Biochemist: The target is a DUF3060 domain-containing protein from Pedobacter: MNVVGSSINVVITGNCNSIKVTGAGIKVKAQGVKVIRIQGADSGVTYTSSPNKNGKAISSVSGAASYVTKVK

The starting binder is a nanobody, numbered sequentially along its chain: QVQLVESGGGLVQPGGSLRLSCAASGFTLSDYNVGWFRQDPGKEREFVAALLPSGSVIAYADSVKGRFTISRDNAKNTLYLQMNNPKPEDTAVYYCARGRSGGPFSLESDYNYWGQGTQVTVSS

A model of the two together, with the target as the first chain:
């Protein structure tokens, strides 16, 4: 799943393997996910689960004010 | 002969509602990335909303989140944009578009087929 642009809100229902965010002001709400990469400013991914062994997505964040957060 | 035909545009008051329709022919809507864009005169087309195959991904521009809803009716092969609580800044020509099956969906360049557009005007 690639999201490129600015000022976008995305909701993903169900599981996905990877999320890649490129740009600024991109917010993603996900469920199950393995890998998350953010290349951009003011962007974030929240997710609820991962099939990885520790239950957390493997994440890489480059950009100011960007985040990856497991919720619930 | 892929074709997209928008309808339902017109004049709406702030705080009202309007539903745009996009009738698709020559392909099955649920097999492709589909979305809505809008354009002011003299400006580039701006992303509004997109829906991916199966409906597993729904995306909105920040400026319309919580007010507009994208949906489709597979039996009618028709895409919708429900515009609730419209504002004067939502005044534009609205375009329906089809892209690839999966993949990127948020840029004008991600879409290969376009309708002719329908004008929405939000009065003050």
């Amino acid at each position: 799943m690639n999201v490129v642009g600015s000022s976008i809100n995305v909701v993903i229902t169900g599981n996905c393997n990877s999320i890649k965010v490129t740009g600024a002001g991109i917010k993603v709400k996900a469920q199950g996910v393995k890998v998350i990469r953010i290349q951009g400013a003011d962007s974030g991914v929240t997710y609820t689960s991962s099939p990885n062994k520790n239950g957390k997505a493997i994440s890489s964040v480059s950009g100011a004010a960007s985040y990856v957060t497991k919720v619930k | 002969q892929v074709q997209l035909v928008e309808s339902g545009g017109g004049l709406v008051q702030p705080g009202g509602s309007l539903r745009l329709s996009c009738a698709a022919s020559g392909f099955t809507l649920s097999d492709y990335n589909v979305g809505w864009f809008r354009q002011d005169p003299g400006k580039e087309r701006e992303f509004v909303a997109a829906l991916l195959p199966s409906g597993s991904v729904i995306a909105y521009a920040d400026s319309v989140k919580g007010r507009f809803t994208i949906s489709r009716d597979n039996a009618k092969n028709t895409l919708y944009l429900q515009m609730n609580n419209p504002k004067p800044e939502d005044t534009a020509v609205y375009y329906c578009a089809r892209g690839r099956s999966g993949g990127p969906f948020s840029l004008e360049s991600d879409y290969n087929y376009w309708g002719q557009g329908t004008q929405v005007t939000v009065s003050s």

How does it sit?

Structural biologist: Every structure and outcome here is computed, not measured. The binder's CDR2 and adjoining framework lie along a target strand, with Ser56, Ile58, Tyr60 and Asp62 hydrogen-bonding backbone to backbone with target Thr13, Val11, Asn9 and Ser7, respectively. Framework Phe47 rests on target Ile8, and CDR3 covers the target's first strand. This is our initial working design, and each mutant builds on whichever holds that role.

Biochemist: Binder Ser56 bonds to target Thr13, Val57 contacts Met1 and Ile12, and CDR3's Leu107 contacts Val4. I claim Ser56Asn, Val57Tyr and Leu107His make a better binder. Agree?

Structural biologist: Disagree; predicted binding is far worse. Asn56 keeps the bonds and Tyr57 also reaches target Cys16, but His107 loses Val4. Lost hydrophobic contact or tyrosine's bulk could be responsible.

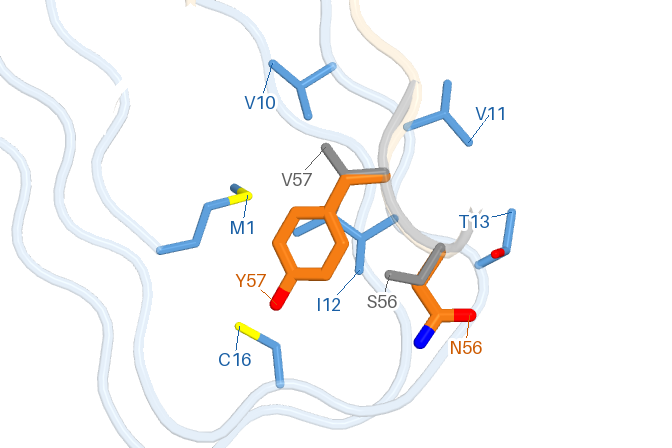
Val57Tyr and Ser56Asn near target Met1, Ile12, Thr13 and Cys16, with old side chains gray, new ones orange and target residues blue. Each close-up shows one of several predicted models, with close polar atoms joined by dashes; the discussion ignores those that don't recur across predictions.

Biochemist: Ser106 in CDR3 hydrogen-bonds to the backbone of target Val4. How does Ser106Asn fare?

Structural biologist: Worse, by prediction. Asn106 keeps that bond and leans on target Ile8, while binder Phe47 loses Ile8. The larger side chain may crowd this spot.

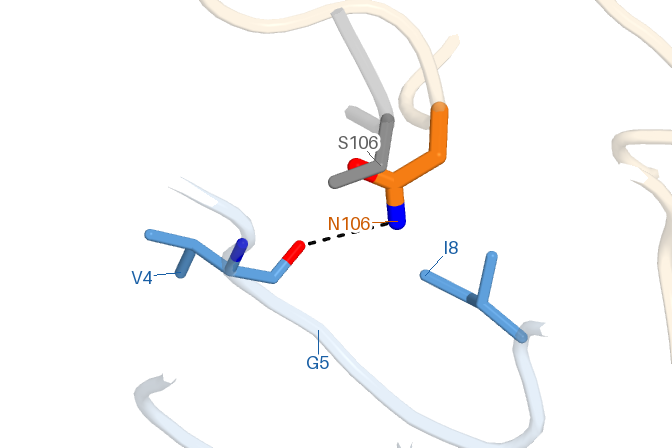
Ser106Asn near target Val4, Gly5 and Ile8.

Biochemist: Ile58 pairs with target Val11; in CDR3, Gly102 has no stable contact and Pro104 grazes Asn2. What is the impact of Ile58Thr, Gly102Ser and Pro104Gly?

Structural biologist: Positive, the predictions say, so this becomes the working design. The contacts are unchanged and don't explain the gain.

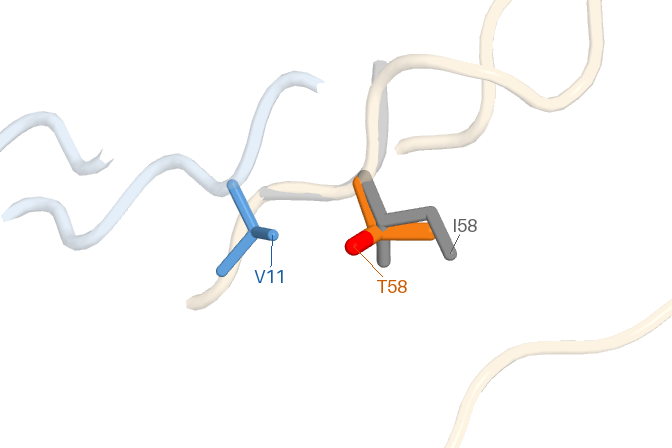
Ile58Thr beside target Val11.

Biochemist: Phe105 lies against target Met1, Val3 and Val10, while Ser106 and Leu107 meet Val4. How do Phe105Ile, Ser106Lys and Leu107Val alter recognition?

Structural biologist: Predicted recognition worsens sharply, with no reliable placement of the binder. Removing the ring and introducing a long, charged lysine may both suit this hydrophobic patch poorly.

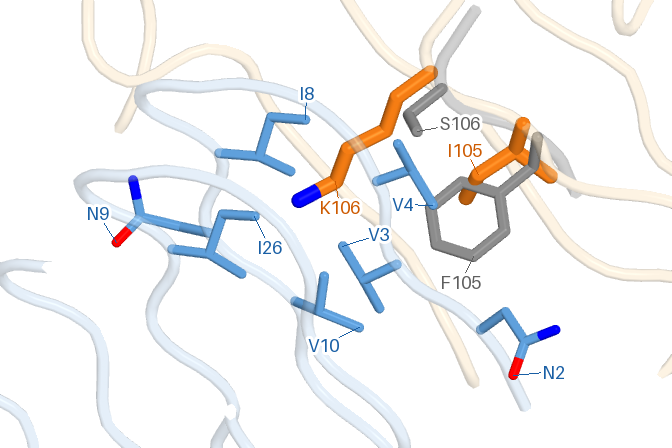
Phe105Ile and Ser106Lys overlaid on the earlier pose, near target Val3, Val4, Ile8 and Val10.

Biochemist: Suppose Ser106Ala removes the hydroxyl from the residue bonded to target Val4. An upgrade?

Structural biologist: Yes, a predicted upgrade, and we carry it forward. Ala106 only brushes target Val4 and Ile8, and Phe105 loses Met1. The hydrogen bond is apparently dispensable; perhaps a small, nonpolar group fits better among those hydrophobic neighbours.

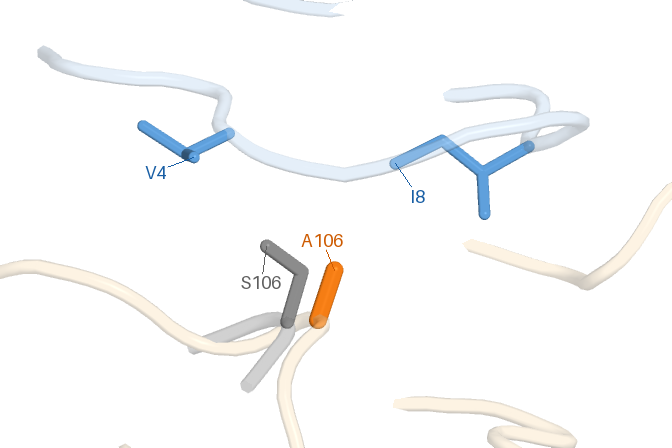
Ser106Ala near target Val4 and Ile8.

Biochemist: Val57 sits against target Met1 and Ile12. What's the outcome of Val57Ile?

Structural biologist: A reduction in predicted binding. Ile57 keeps both partners and Ala106 settles onto target Ile8, so the contacts give no clear reason. The space may fit valine too closely for an extra carbon.

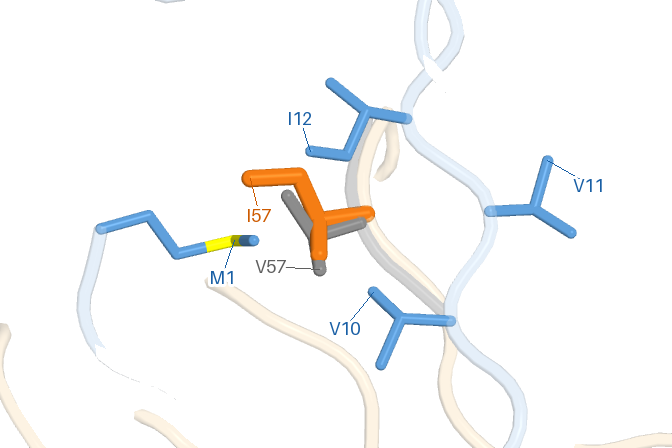
Val57Ile near target Met1, Val10, Val11 and Ile12.

Biochemist: Thr58 pairs with target Val11, Gly103 has no lasting contact, and Phe105 covers Val3 and Val10. I claim Thr58Phe, Gly103Ser and Phe105Val improve binding. Agree?

Structural biologist: Disagree; it is predicted to bind worse. Phe58 keeps the pairing, Ser103 grazes target Asn2, and Val105 bonds to Asn2's backbone. Ala106 and Leu107 pack closer, but positions 105 and 59 both lose target Val10, suggesting the ring's coverage is missed.

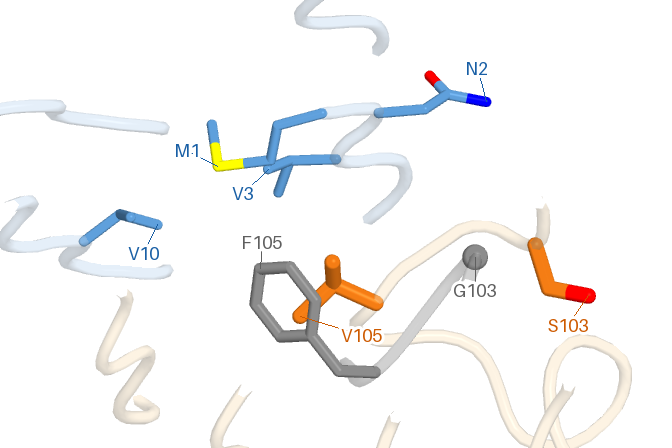
Phe105Val and Gly103Ser near target Asn2, Val3 and Val10.

Biochemist: Ser56 and Thr58 bond to target Thr13 and Val11, and Leu107 now just skims Val4 and Gly5. How does a mutant with Ser56Gly, Thr58Arg and Leu107Pro fare?

Structural biologist: Far worse in the predictions. The bonds at 56 and 58 survive and Pro107 skims Val4, but binder Lys65 loses its hydrogen bond to target Asn9. Glycine may loosen CDR2, or proline may distort CDR3.

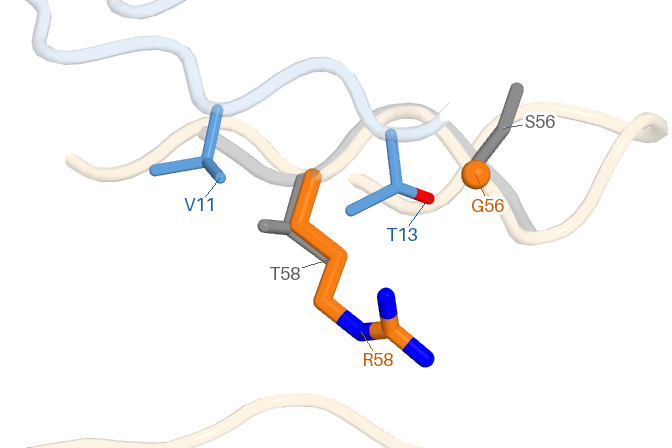
Ser56Gly and Thr58Arg near target Val11 and Thr13.

Biochemist: What impact do Thr58Pro, Arg100Ser and Leu107Arg have? Thr58 pairs with target Val11, Arg100 has no regular partner, and Leu107 brushes Val4 and Gly5.

Structural biologist: Strongly negative, as modelled. The pairing slips, so Pro58, Tyr60 and Asp62 now meet target Thr13, Val11 and Asn9. Ser56 loses Thr13 and Phe47 loses Ile8, though Arg107 bonds to Val4's backbone. Proline lacks a backbone NH, which plausibly breaks the original register.

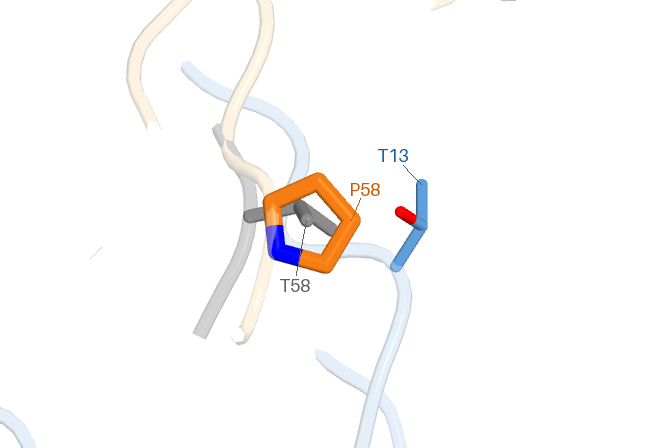
Thr58Pro near target Thr13, with the old binder overlaid on the new pose.

Biochemist: CDR2's Leu52 grazes target Met1, while Pro53 and CDR3's Ser101 make no consistent contact. How do Leu52Ile, Pro53Ala and Ser101Ala affect recognition?

Structural biologist: Predicted recognition improves, giving a new working design. Ile52 still grazes Met1 and neither alanine engages the target. Loop shape might matter, but the contacts leave it unexplained.

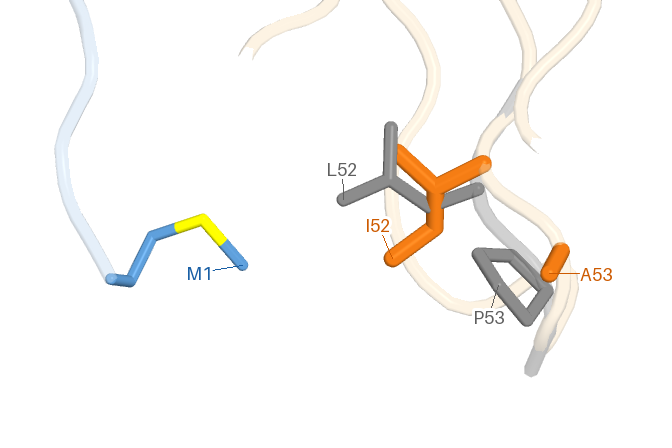
Leu52Ile and Pro53Ala near target Met1.

Biochemist: Val57 contacts target Met1 and Ile12, Phe105 covers Val3 and Val10, and Ala106 brushes Val4 and Ile8. Would Val57Tyr, Phe105Tyr and Ala106Phe be an upgrade?

Structural biologist: No, a large predicted downgrade, with no dependable binding mode. New rings at 57 and 106 may overfill positions already sensitive to modest enlargement.

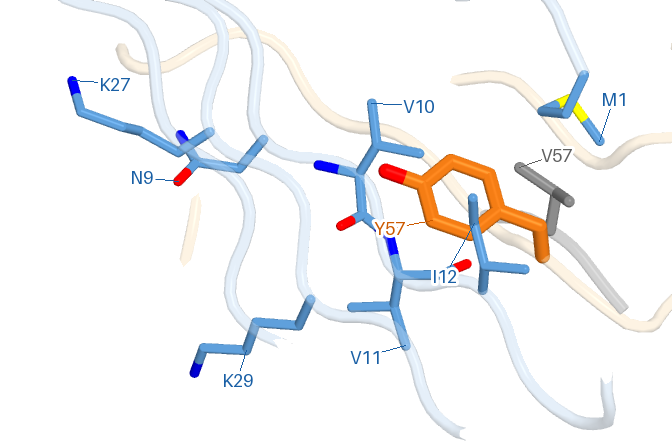
Val57Tyr overlaid on the earlier pose, near target Met1, Val10 and Ile12.

Biochemist: Ser56 bonds to target Thr13, Val57 meets Met1 and Ile12, and Ala59 rests on Val10. What comes of Ser56Asp, Val57Ala and Ala59Trp?

Structural biologist: A steep reduction in predicted binding, and the placement is uncertain. Tryptophan may wedge the paired strands apart, while alanine may leave a gap at 57.

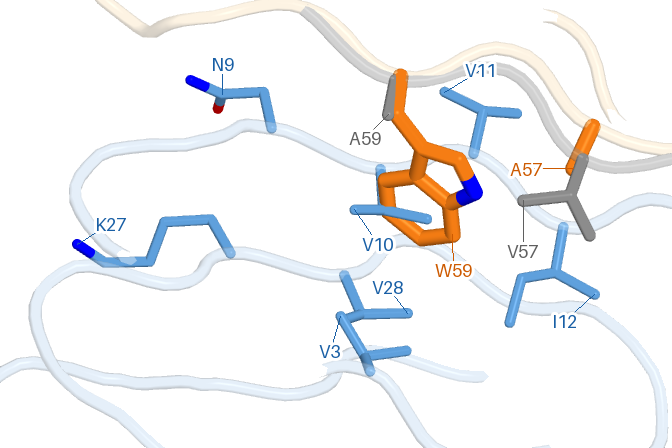
Ala59Trp and Val57Ala overlaid on the earlier pose, near target Val3, Val10 and Ile12.

Biochemist: Ile52 skims target Met1, Thr58 pairs with Val11, and Leu107 skims Val4 and Gly5. I claim Ile52Leu, Thr58Ile and Leu107Arg bind better. Agree?

Structural biologist: Disagree; the prediction is worse. Ile58 keeps the pairing, and Leu52, Arg107 and Ala106 press on target Met1, Val4 and Ile8, respectively. Added contact doesn't explain a loss, though arginine's charge may be unwelcome beside valine.

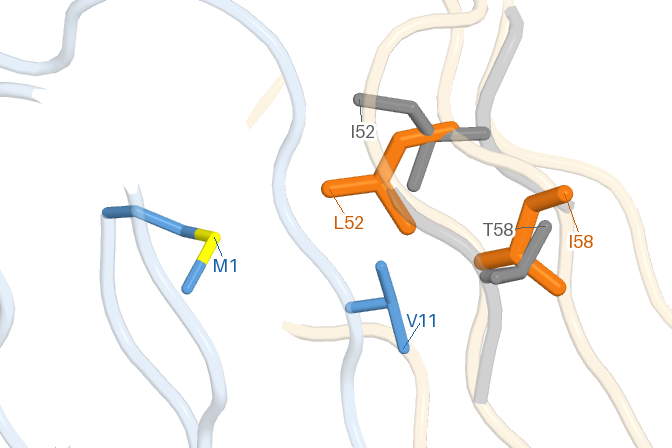
Thr58Ile and Ile52Leu near target Val11 and Met1.

Biochemist: Ser56 bonds to target Thr13, Ala59 touches Val10, and Leu107 grazes Val4 and Gly5. How do Ser56Leu, Ala59Trp and Leu107Phe fare?

Structural biologist: Far worse, by prediction, and no convincing complex emerges. Tryptophan at 59 is again a suspect, although all three changes add bulk.

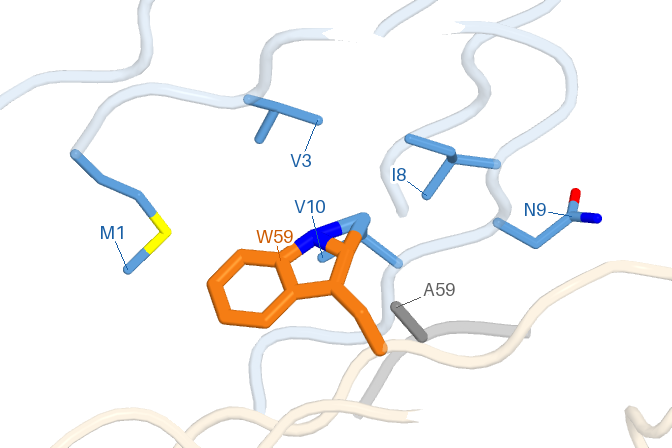
Ala59Trp near target Val3, Ile8 and Val10.

Biochemist: Val57 lies on target Met1 and Ile12, Ala59 on Val10, and Ala106 near Val4 and Ile8. What's the impact of Val57Ala, Ala59Met and Ala106Leu?

Structural biologist: Strongly negative in the model, with no trustworthy orientation. All the replacements are nonpolar, so size is the likelier problem.

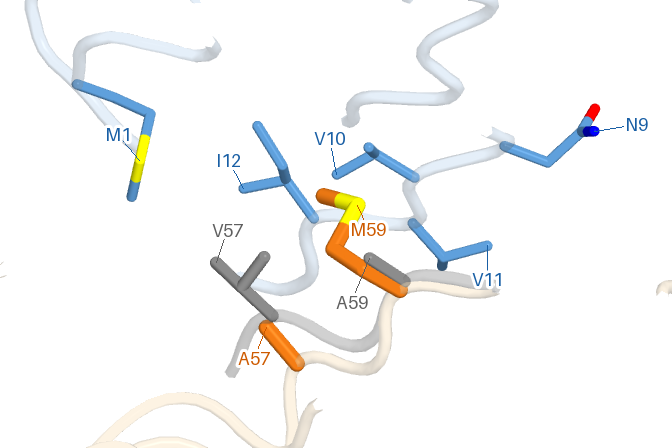
Val57Ala and Ala59Met overlaid on the earlier pose, near target Met1, Val10 and Ile12.

Biochemist: Thr58 pairs with target Val11. How does Thr58Ile alone alter recognition?

Structural biologist: Predicted recognition is about unchanged, and we keep threonine. Ile58 makes the same backbone bond, and both β-branched residues suit a strand. That suggests the accompanying changes drove the earlier results involving this swap.

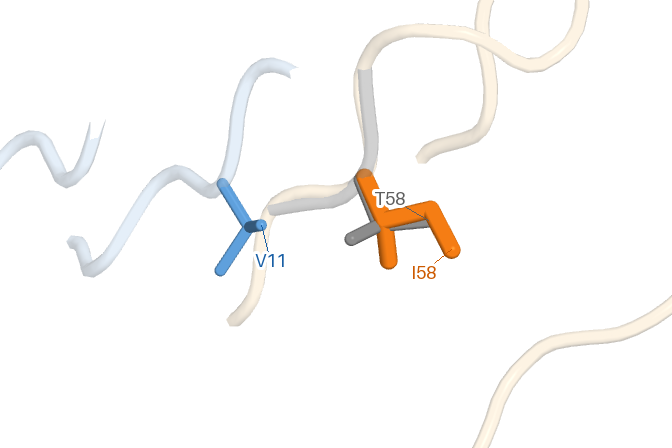
Thr58Ile beside target Val11.

Biochemist: Val57 contacts target Met1 and Ile12, Thr58 pairs with Val11, and Ala59 touches Val10. Would Val57Ile, Thr58Phe and Ala59Ile be an upgrade?

Structural biologist: No, a predicted downgrade. Those contacts persist, Phe58 adds target Thr13 and Ile59 adds Ile8, but Phe105 loses Val10. Ile59 may displace the ring, and Val57Ile was already unfavorable alone.

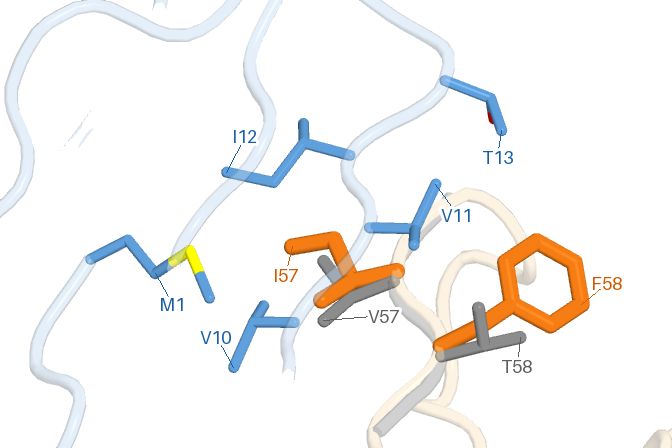
Val57Ile and Thr58Phe near target Met1, Val11, Ile12 and Thr13.

Biochemist: Which design comes out best?

Structural biologist: The one carrying Leu52Ile, Pro53Ala, Ile58Thr, Ser101Ala, Gly102Ser, Pro104Gly and Ser106Ala. It has a confidently modelled interface and is predicted to bind far better than the start: QVQLVESGGGLVQPGGSLRLSCAASGFTLSDYNVGWFRQDPGKEREFVAALIASGSVTAYADSVKGRFTISRDNAKNTLYLQMNNPKPEDTAVYYCARGRASGGFALESDYNYWGQGTQVTVSS

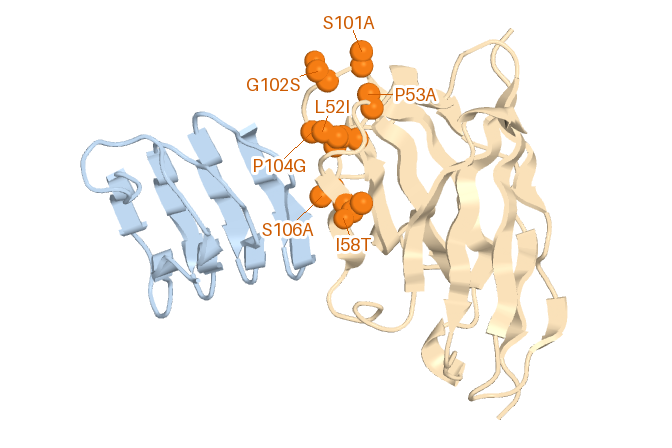
The final complex, target pale blue and binder pale orange, with side chains that differ from the start as orange spheres.

Biochemist: So what does this target want?

Structural biologist: The predictions favor backbone pairing of binder positions 56, 58, 60 and 62 along the target from Thr13 to Ser7, with Asp62 and Lys65 also hydrogen-bonding to target Asn9. Threonine or isoleucine serves at 58.

They also favor closely sized hydrophobic side chains: Val57 against target Met1 and Ile12, Ala59 against Val10, Phe105 over Val3 and Val10, and Phe47 on Ile8. Alanine is preferred at 106, even without serine's hydrogen bond. The other predicted gains came from grouped changes, mostly in loop residues with little target contact.

Avoid proline in the paired strand, extra bulk at 57, 59 or 106, and probably any loss of the Phe105 ring. Keeping Ser56 and Leu107 looks prudent too, though the evidence at 56, 59, 105 and 107 comes only from combined changes.